Antibody Fv mutants against an XRE family transcriptional regulator

The target was an XRE family transcriptional regulator from Enterobacterales: MSSDYEKKLKEIRVSEGLTQAEFADITGVNIGTIKNYESGNREVGLSVVDRVIKSRDFEKYTIWLMTGKTNEAAGQISPSLSPDGQERTSPSQTSRKTGTRRG

The starting Fv, with heavy (HC) and light (LC) chains each numbered sequentially: VH: EVQLVQSGAEVKKPGSSVKVSCKASGGTLSGYIVSWVRQAPGQGLEWMGGIMPGFGLTNYAQKFQGRVTITADESTSTAYMELSSLRSEDTAVYYCAREPFDLPEGDDPSWGQGTLVTVSS VL: NFMLTQPHSVSESPGKTVTISCTRSSGNIGHHYVYWYQQRPGSAPTTVIYRDSNRPSGVPDRFSGSIDSSSNSASLTISGLKTEDEADYYCQSIDNNDNDWVFGGGTKLTVL

Every structure and outcome below was computed from models of the binding interface, and none was measured.

The first mutant was LC His31→Met. The histidine, in CDR-L1, lay against target Asp25 and Ile26, hydrogen bonded to the Asp25 backbone, and paired its own backbone with that of target Arg56. Predicted affinity decreased, so the starting design remained the parent sequence. Methionine touched target Asp25, Ile26 and Thr27 but made no hydrogen bonds, and nearby LC Ile29 and LC His32 lost theirs to target Arg56 and Ser55, respectively. The histidine probably helped position the whole loop.

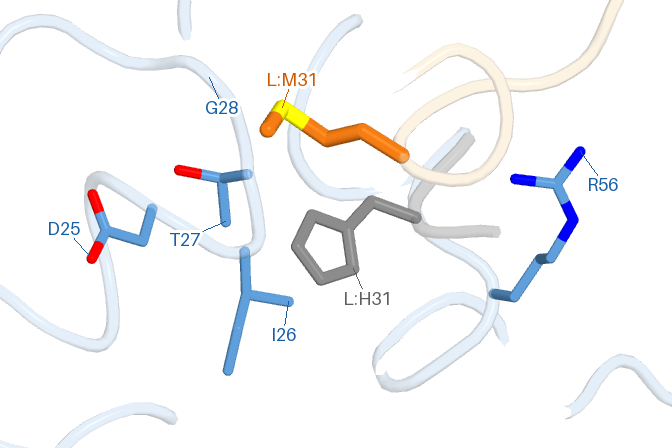
LC His31→Met near target Asp25, Ile26, Thr27 and Arg56, with the old side chain gray, the new one orange and target residues blue. Each close-up shows one of several predicted models, with close polar atoms joined by dashes; the description keeps to bonds found in a majority of the models.

LC Gly30→Arg replaced a glycine whose backbone hydrogen bonded to target Arg56. By the model, this mutant was less likely to bind. The backbone bond survived, but the new positive charge sat close to Arg56, and LC His32 lost hydrogen bonds to target Arg51 and Ser55. Charge repulsion was a plausible cause, perhaps along with the added bulk.

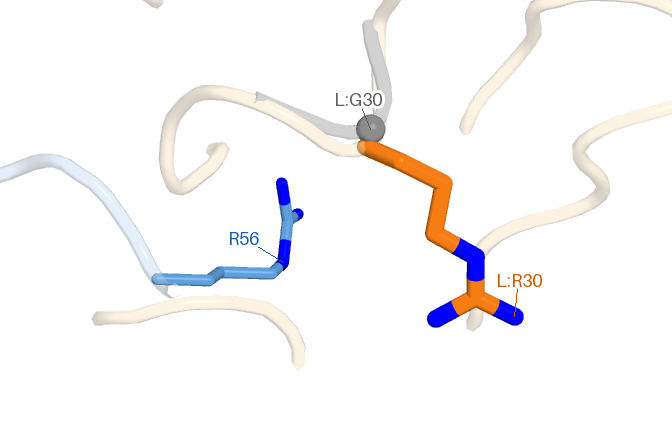
LC Gly30→Arg beside target Arg56.

HC Ile33→Val + HC Ile51→Val shortened two marginal side chains, the first grazing target Asp50, Ile53 and Lys54, the second target Leu46. Predicted affinity was essentially unchanged, and the pair was not kept. The valines remained just within reach of Asp50 and Leu46, respectively, and the missing methyl groups had apparently contributed little.

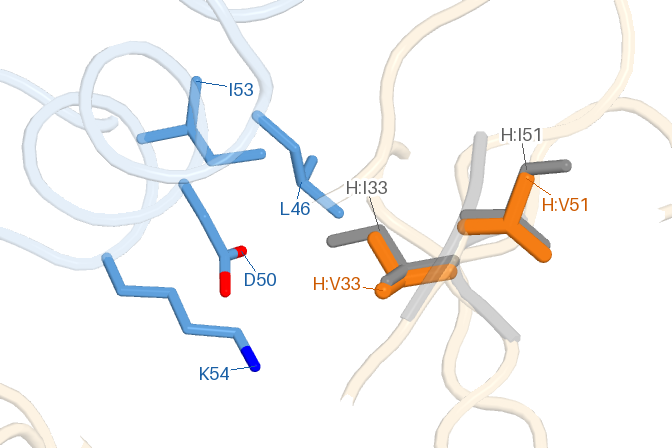
HC Ile33→Val + HC Ile51→Val with target Leu46, Asp50, Ile53 and Lys54.

In CDR-H2, HC Leu57→Tyr changed a residue nestled among target Tyr5, Gly45, Leu46 and Val49. The mutation was predicted to destabilize the complex severely. The Fv could no longer be placed reliably on the target, so there were no new contacts to interpret. A longer, rigid side chain with a polar tip may simply not have fitted this hydrophobic patch.

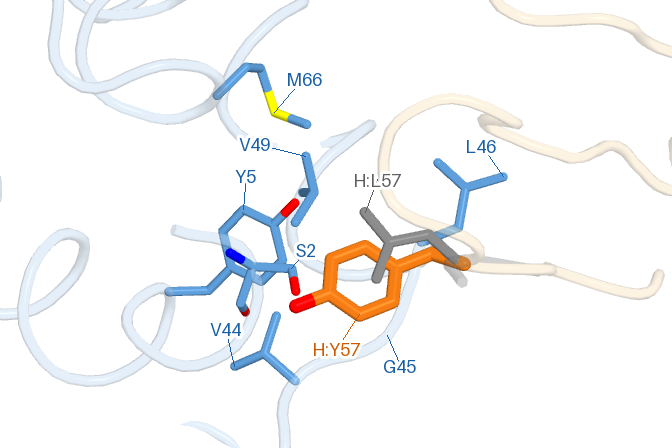
HC Leu57→Tyr overlaid on the parent pose, near target Tyr5, Gly45, Leu46 and Val49.

LC His31→Trp put a larger ring in place of the histidine that contacted target Asp25, Ile26 and Arg56. Predicted affinity went down. Tryptophan preserved the Asp25 and Ile26 contacts, including the hydrogen bond, but the backbone pairing with Arg56 disappeared and LC His32 let go of target Ser55. Methionine had caused these losses too, which suggested that holding Asp25 was not enough to seat the loop.

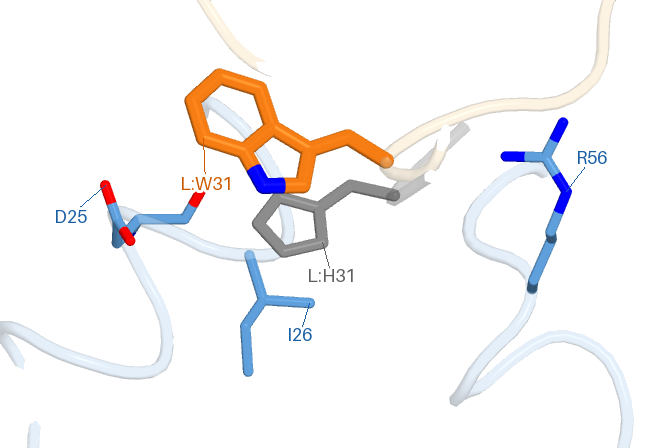
LC His31→Trp with target Asp25, Ile26 and Arg56.

Next came HC Asp102→Phe + LC His32→Leu. The aspartate, in CDR-H3, rested on target Ile63. The histidine lay against target Thr27 and Ser55 and hydrogen bonded to Thr27, Arg51, Ser55 and, through its backbone, Arg56. Predicted affinity increased, and this mutant became the parent sequence.

Phenylalanine stayed on Ile63, while leucine kept the packing and the backbone bond but gave up the side-chain hydrogen bonds. HC Phe101 also reached target Ile53, and LC His31 moved its hydrogen bond from the backbone of target Asp25 to its side chain. Replacing a charge with a nonpolar ring against isoleucine made chemical sense, but neither mutation was tried alone, so the credit could not be assigned.

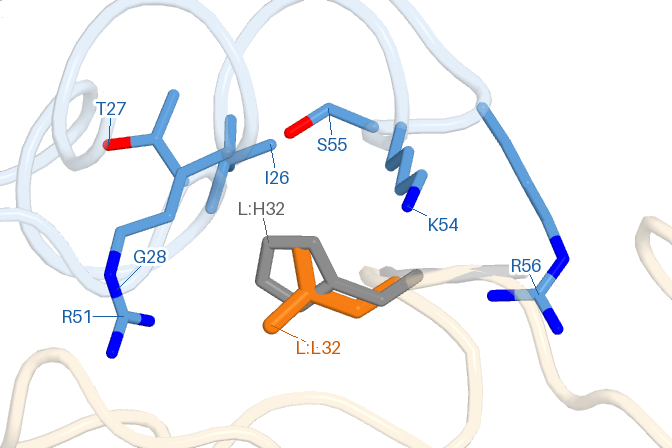
LC His32→Leu among target Thr27, Arg51, Ser55 and Arg56.

LC Tyr33→Glu altered a residue that lay across target Lys54, Arg56 and Glu59 and shared a backbone hydrogen bond with Lys54. The model made this mutant less likely to bind. Glutamate touched only Lys54, without the backbone bond, while LC Leu32 lost contact with target Ser55 and LC Ile94 with Lys54. Despite the basic residues nearby, a broad ring seemed more useful here than a negative charge.

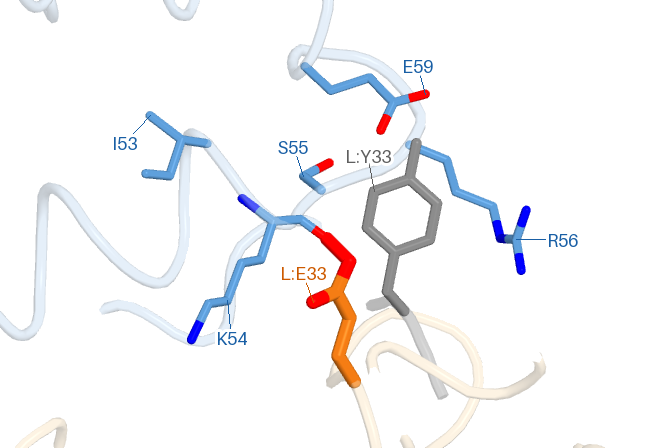
LC Tyr33→Glu with target Lys54, Arg56 and Glu59.

In HC Leu29→Phe + LC Leu32→Tyr, the HC leucine had no consistent target contact, whereas the LC leucine met target Thr27, Ser55 and Arg56. Predicted affinity decreased sharply. HC Phe29 stayed out of the interface, and LC Tyr32 traded the old contacts for target Gly28. Although LC Asn99 picked up target Arg51, LC His31 and LC Tyr33 lost their hydrogen bonds to the target. The tyrosine probably pushed CDR-L1 out of register, though an indirect effect of the HC mutation could not be excluded.

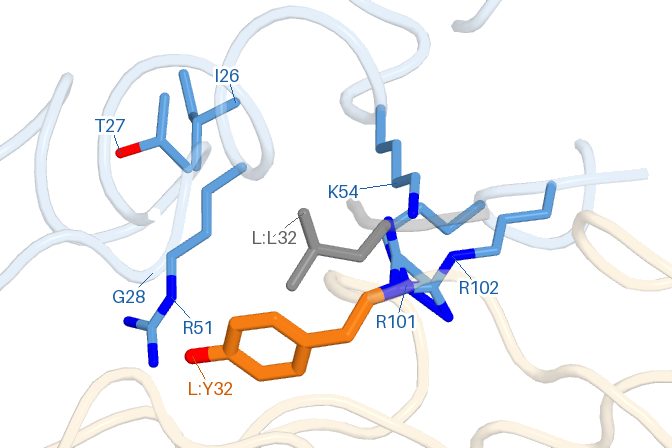
LC Leu32→Tyr near target Ile26, Thr27, Gly28, Arg51 and Lys54.

LC Arg51→Tyr, in CDR-L2, replaced an arginine that hydrogen bonded to the backbone of target Ile53. This was predicted to destabilize the complex. Tyrosine leaned on target Lys54 instead, and that packing apparently did not compensate for losing a long, flexible hydrogen-bond donor.

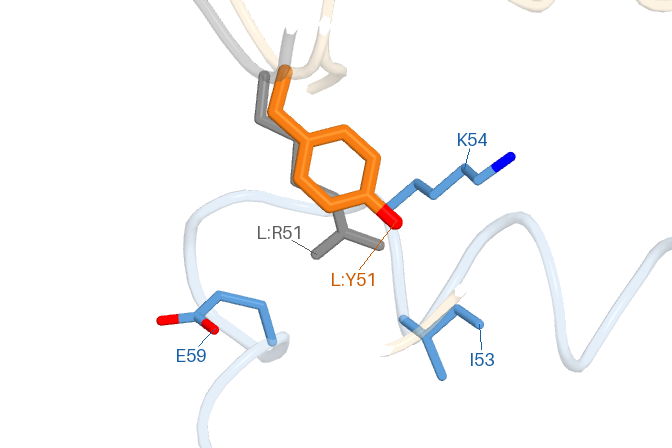
LC Arg51→Tyr with target Ile53, Lys54 and Glu59.

LC Gly30→Ala + LC Trp101→Phe involved the glycine bonded to target Arg56 and a CDR-L3 tryptophan that hydrogen bonded to target Asp50. By the model, binding was about as likely as before, and the parent sequence was retained. Alanine kept the backbone bond, phenylalanine sat against target Asp50 and Lys54 without a hydrogen bond, and LC His31 lost its hold on target Asp25. Either both mutations were tolerated or their effects cancelled.

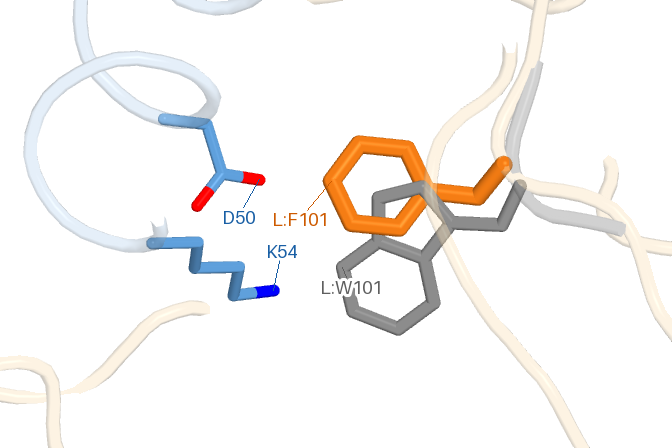
LC Trp101→Phe beside target Asp50 and Lys54.

LC Leu32→Phe changed only the leucine lying against target Thr27 and Ser55. The result was a decrease in predicted affinity. Phenylalanine retained the backbone bond to target Arg56 but not the packing. LC Tyr33 gained a hydrogen bond to target Glu59 while losing its pairing with Lys54, LC His31 lost its bond to target Asp25, and HC Phe101 came off target Ile53. Together with the tyrosine mutant, this suggested that a six-membered ring was too large for the site.

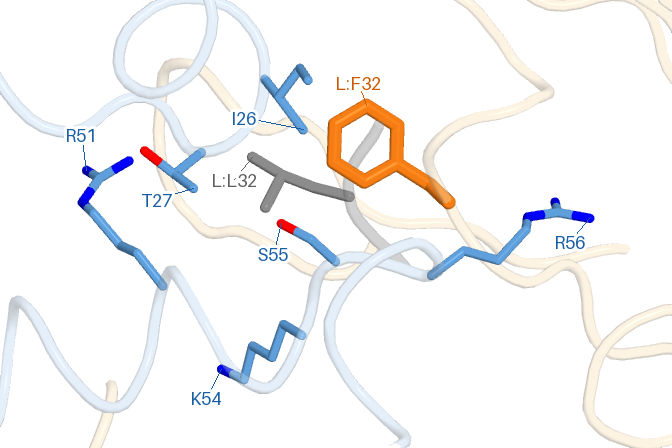
LC Leu32→Phe among target Thr27, Lys54, Ser55 and Arg56.

HC Leu57→Phe + LC His31→Tyr combined mutations at the leucine on target Tyr5, Gly45, Leu46 and Val49 and the histidine on target Asp25, Ile26 and Arg56. The pair was predicted to destabilize the complex. Phenylalanine lost the Gly45 contact, and tyrosine lost the Asp25 hydrogen bond while keeping the backbone pairing with Arg56. Either loss could have been responsible, since both positions had already been sensitive to substitution.

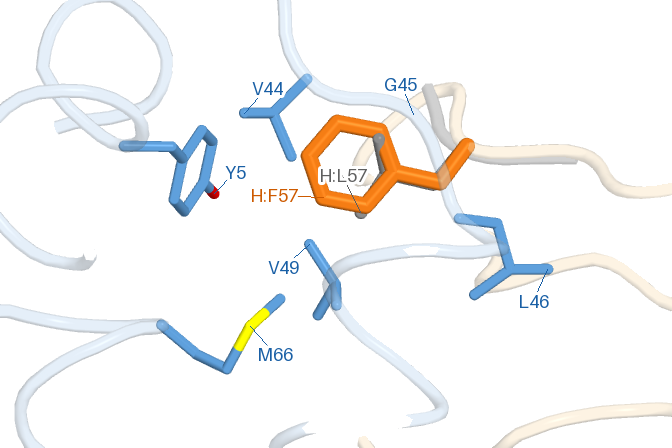
HC Leu57→Phe with target Tyr5, Gly45, Leu46 and Val49.

LC Gly30→Leu + LC Leu32→Ile changed two residues whose backbones bonded to target Arg56, with the old leucine also touching target Thr27 and Ser55. This mutant was far less likely to bind, by the model. No dependable arrangement of the complex emerged, so contacts could not explain the result. Bulk at LC position 30 or beta branching at LC position 32 might have distorted the loop.

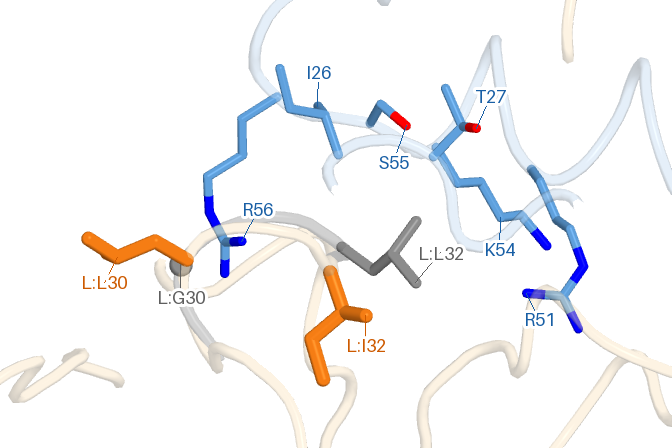
LC Gly30→Leu + LC Leu32→Ile overlaid on the parent pose, near target Thr27, Ser55 and Arg56.

Back in CDR-H2, HC Phe55→Tyr + HC Asn59→Arg replaced a phenylalanine on target Met66 and an asparagine on target Leu46 and Ser47. Predicted affinity decreased greatly. Both new side chains kept those partners, but the arginine brought its charge close to target Arg51. Repulsion was a likely contributor, although the new hydroxyl near nonpolar Met66 may also have carried a cost.

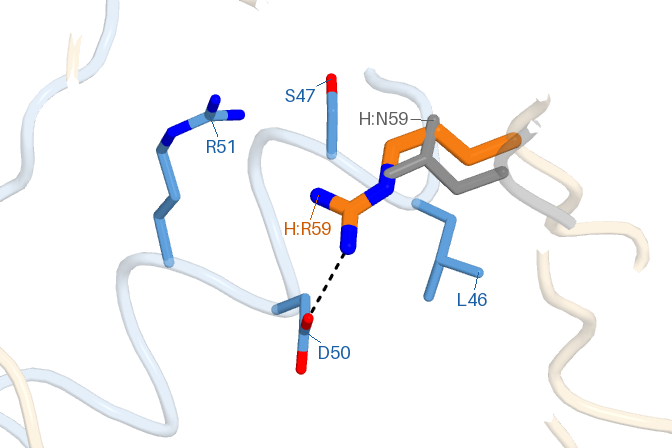
HC Asn59→Arg with target Leu46, Ser47, Asp50 and Arg51.

HC Phe101→Ile exchanged a CDR-H3 ring that contacted target Ile53, Thr62 and Met66. The mutation was predicted to stabilize the complex and was carried into the parent sequence. Isoleucine only brushed those residues, HC Met52 lost contact with target Met66, and LC Asn99 with target Ser47, while LC Asp98 gained a hydrogen bond to target Thr33. The local contacts did not explain the gain, though a smaller side chain may have let the Fv settle differently.

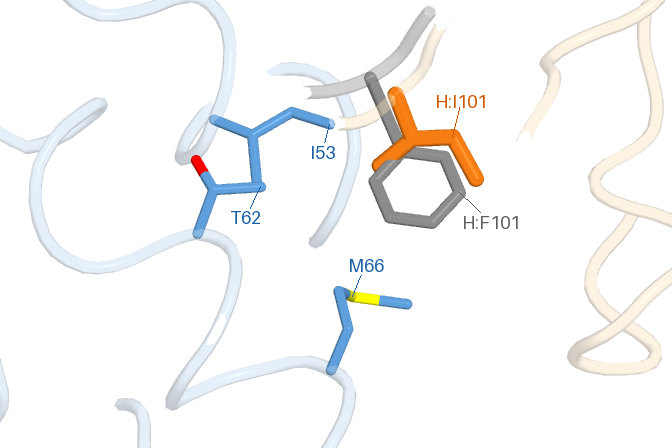
HC Phe101→Ile near target Ile53, Thr62 and Met66.

LC Asp95→Gly removed the side chain of a CDR-L3 residue that hydrogen bonded to target Arg51 through its backbone. Predicted affinity increased, and the mutation was kept. Glycine maintained that bond, and LC Asn97 formed a new backbone pairing with target Gly28. Glycine's conformational freedom probably helped the loop lie against the target.

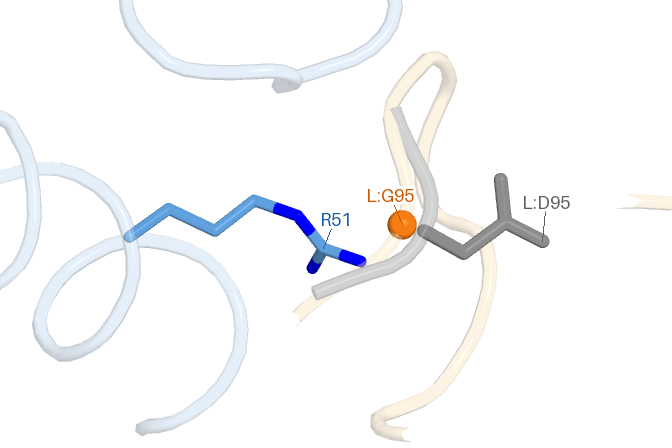
LC Asp95→Gly beside target Arg51.

The best design overall carried HC Phe101→Ile + HC Asp102→Phe + LC His32→Leu + LC Asp95→Gly. Its interface was modelled with confidence, and its predicted affinity was far higher than that of the starting Fv.

Its sequence was: VH: EVQLVQSGAEVKKPGSSVKVSCKASGGTLSGYIVSWVRQAPGQGLEWMGGIMPGFGLTNYAQKFQGRVTITADESTSTAYMELSSLRSEDTAVYYCAREPIFLPEGDDPSWGQGTLVTVSS VL: NFMLTQPHSVSESPGKTVTISCTRSSGNIGHLYVYWYQQRPGSAPTTVIYRDSNRPSGVPDRFSGSIDSSSNSASLTISGLKTEDEADYYCQSIGNNDNDWVFGGGTKLTVL

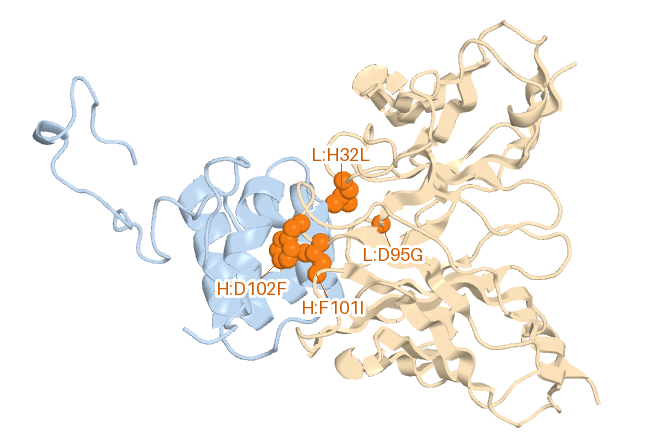
The whole final complex, with the target pale blue, the Fv pale orange and side chains that differ from the start as orange spheres.

Taken together, the predictions favored a binder that held target Lys54 and Arg56 through the CDR-L1 backbone, with side chains that let the loop sit flush. That meant a small residue at LC 30, histidine at LC 31 against target Asp25, leucine at LC 32 and tyrosine at LC 33. In the final model, salt bridges joined HC Glu99 to target Lys54, LC Asp52 to target Arg56, and LC Arg51 to target Glu59. Glycine at LC 95 accompanied a CDR-L3 that hydrogen bonded to target Gly28, Asn30 and Thr33.

On the HC side, the predictions favored nonpolar residues of matching size: leucine at HC 57 against target Tyr5, Leu46 and Val49, and isoleucine over phenylalanine at HC 101. Phenylalanine at HC 102 covered target Thr62, Ile63 and Met66, though its benefit was seen only together with LC Leu32. They disfavored phenylalanine or tyrosine at LC 32 and HC 57, glutamate at LC 33, and mutants that placed a new arginine beside target Arg51 or Arg56.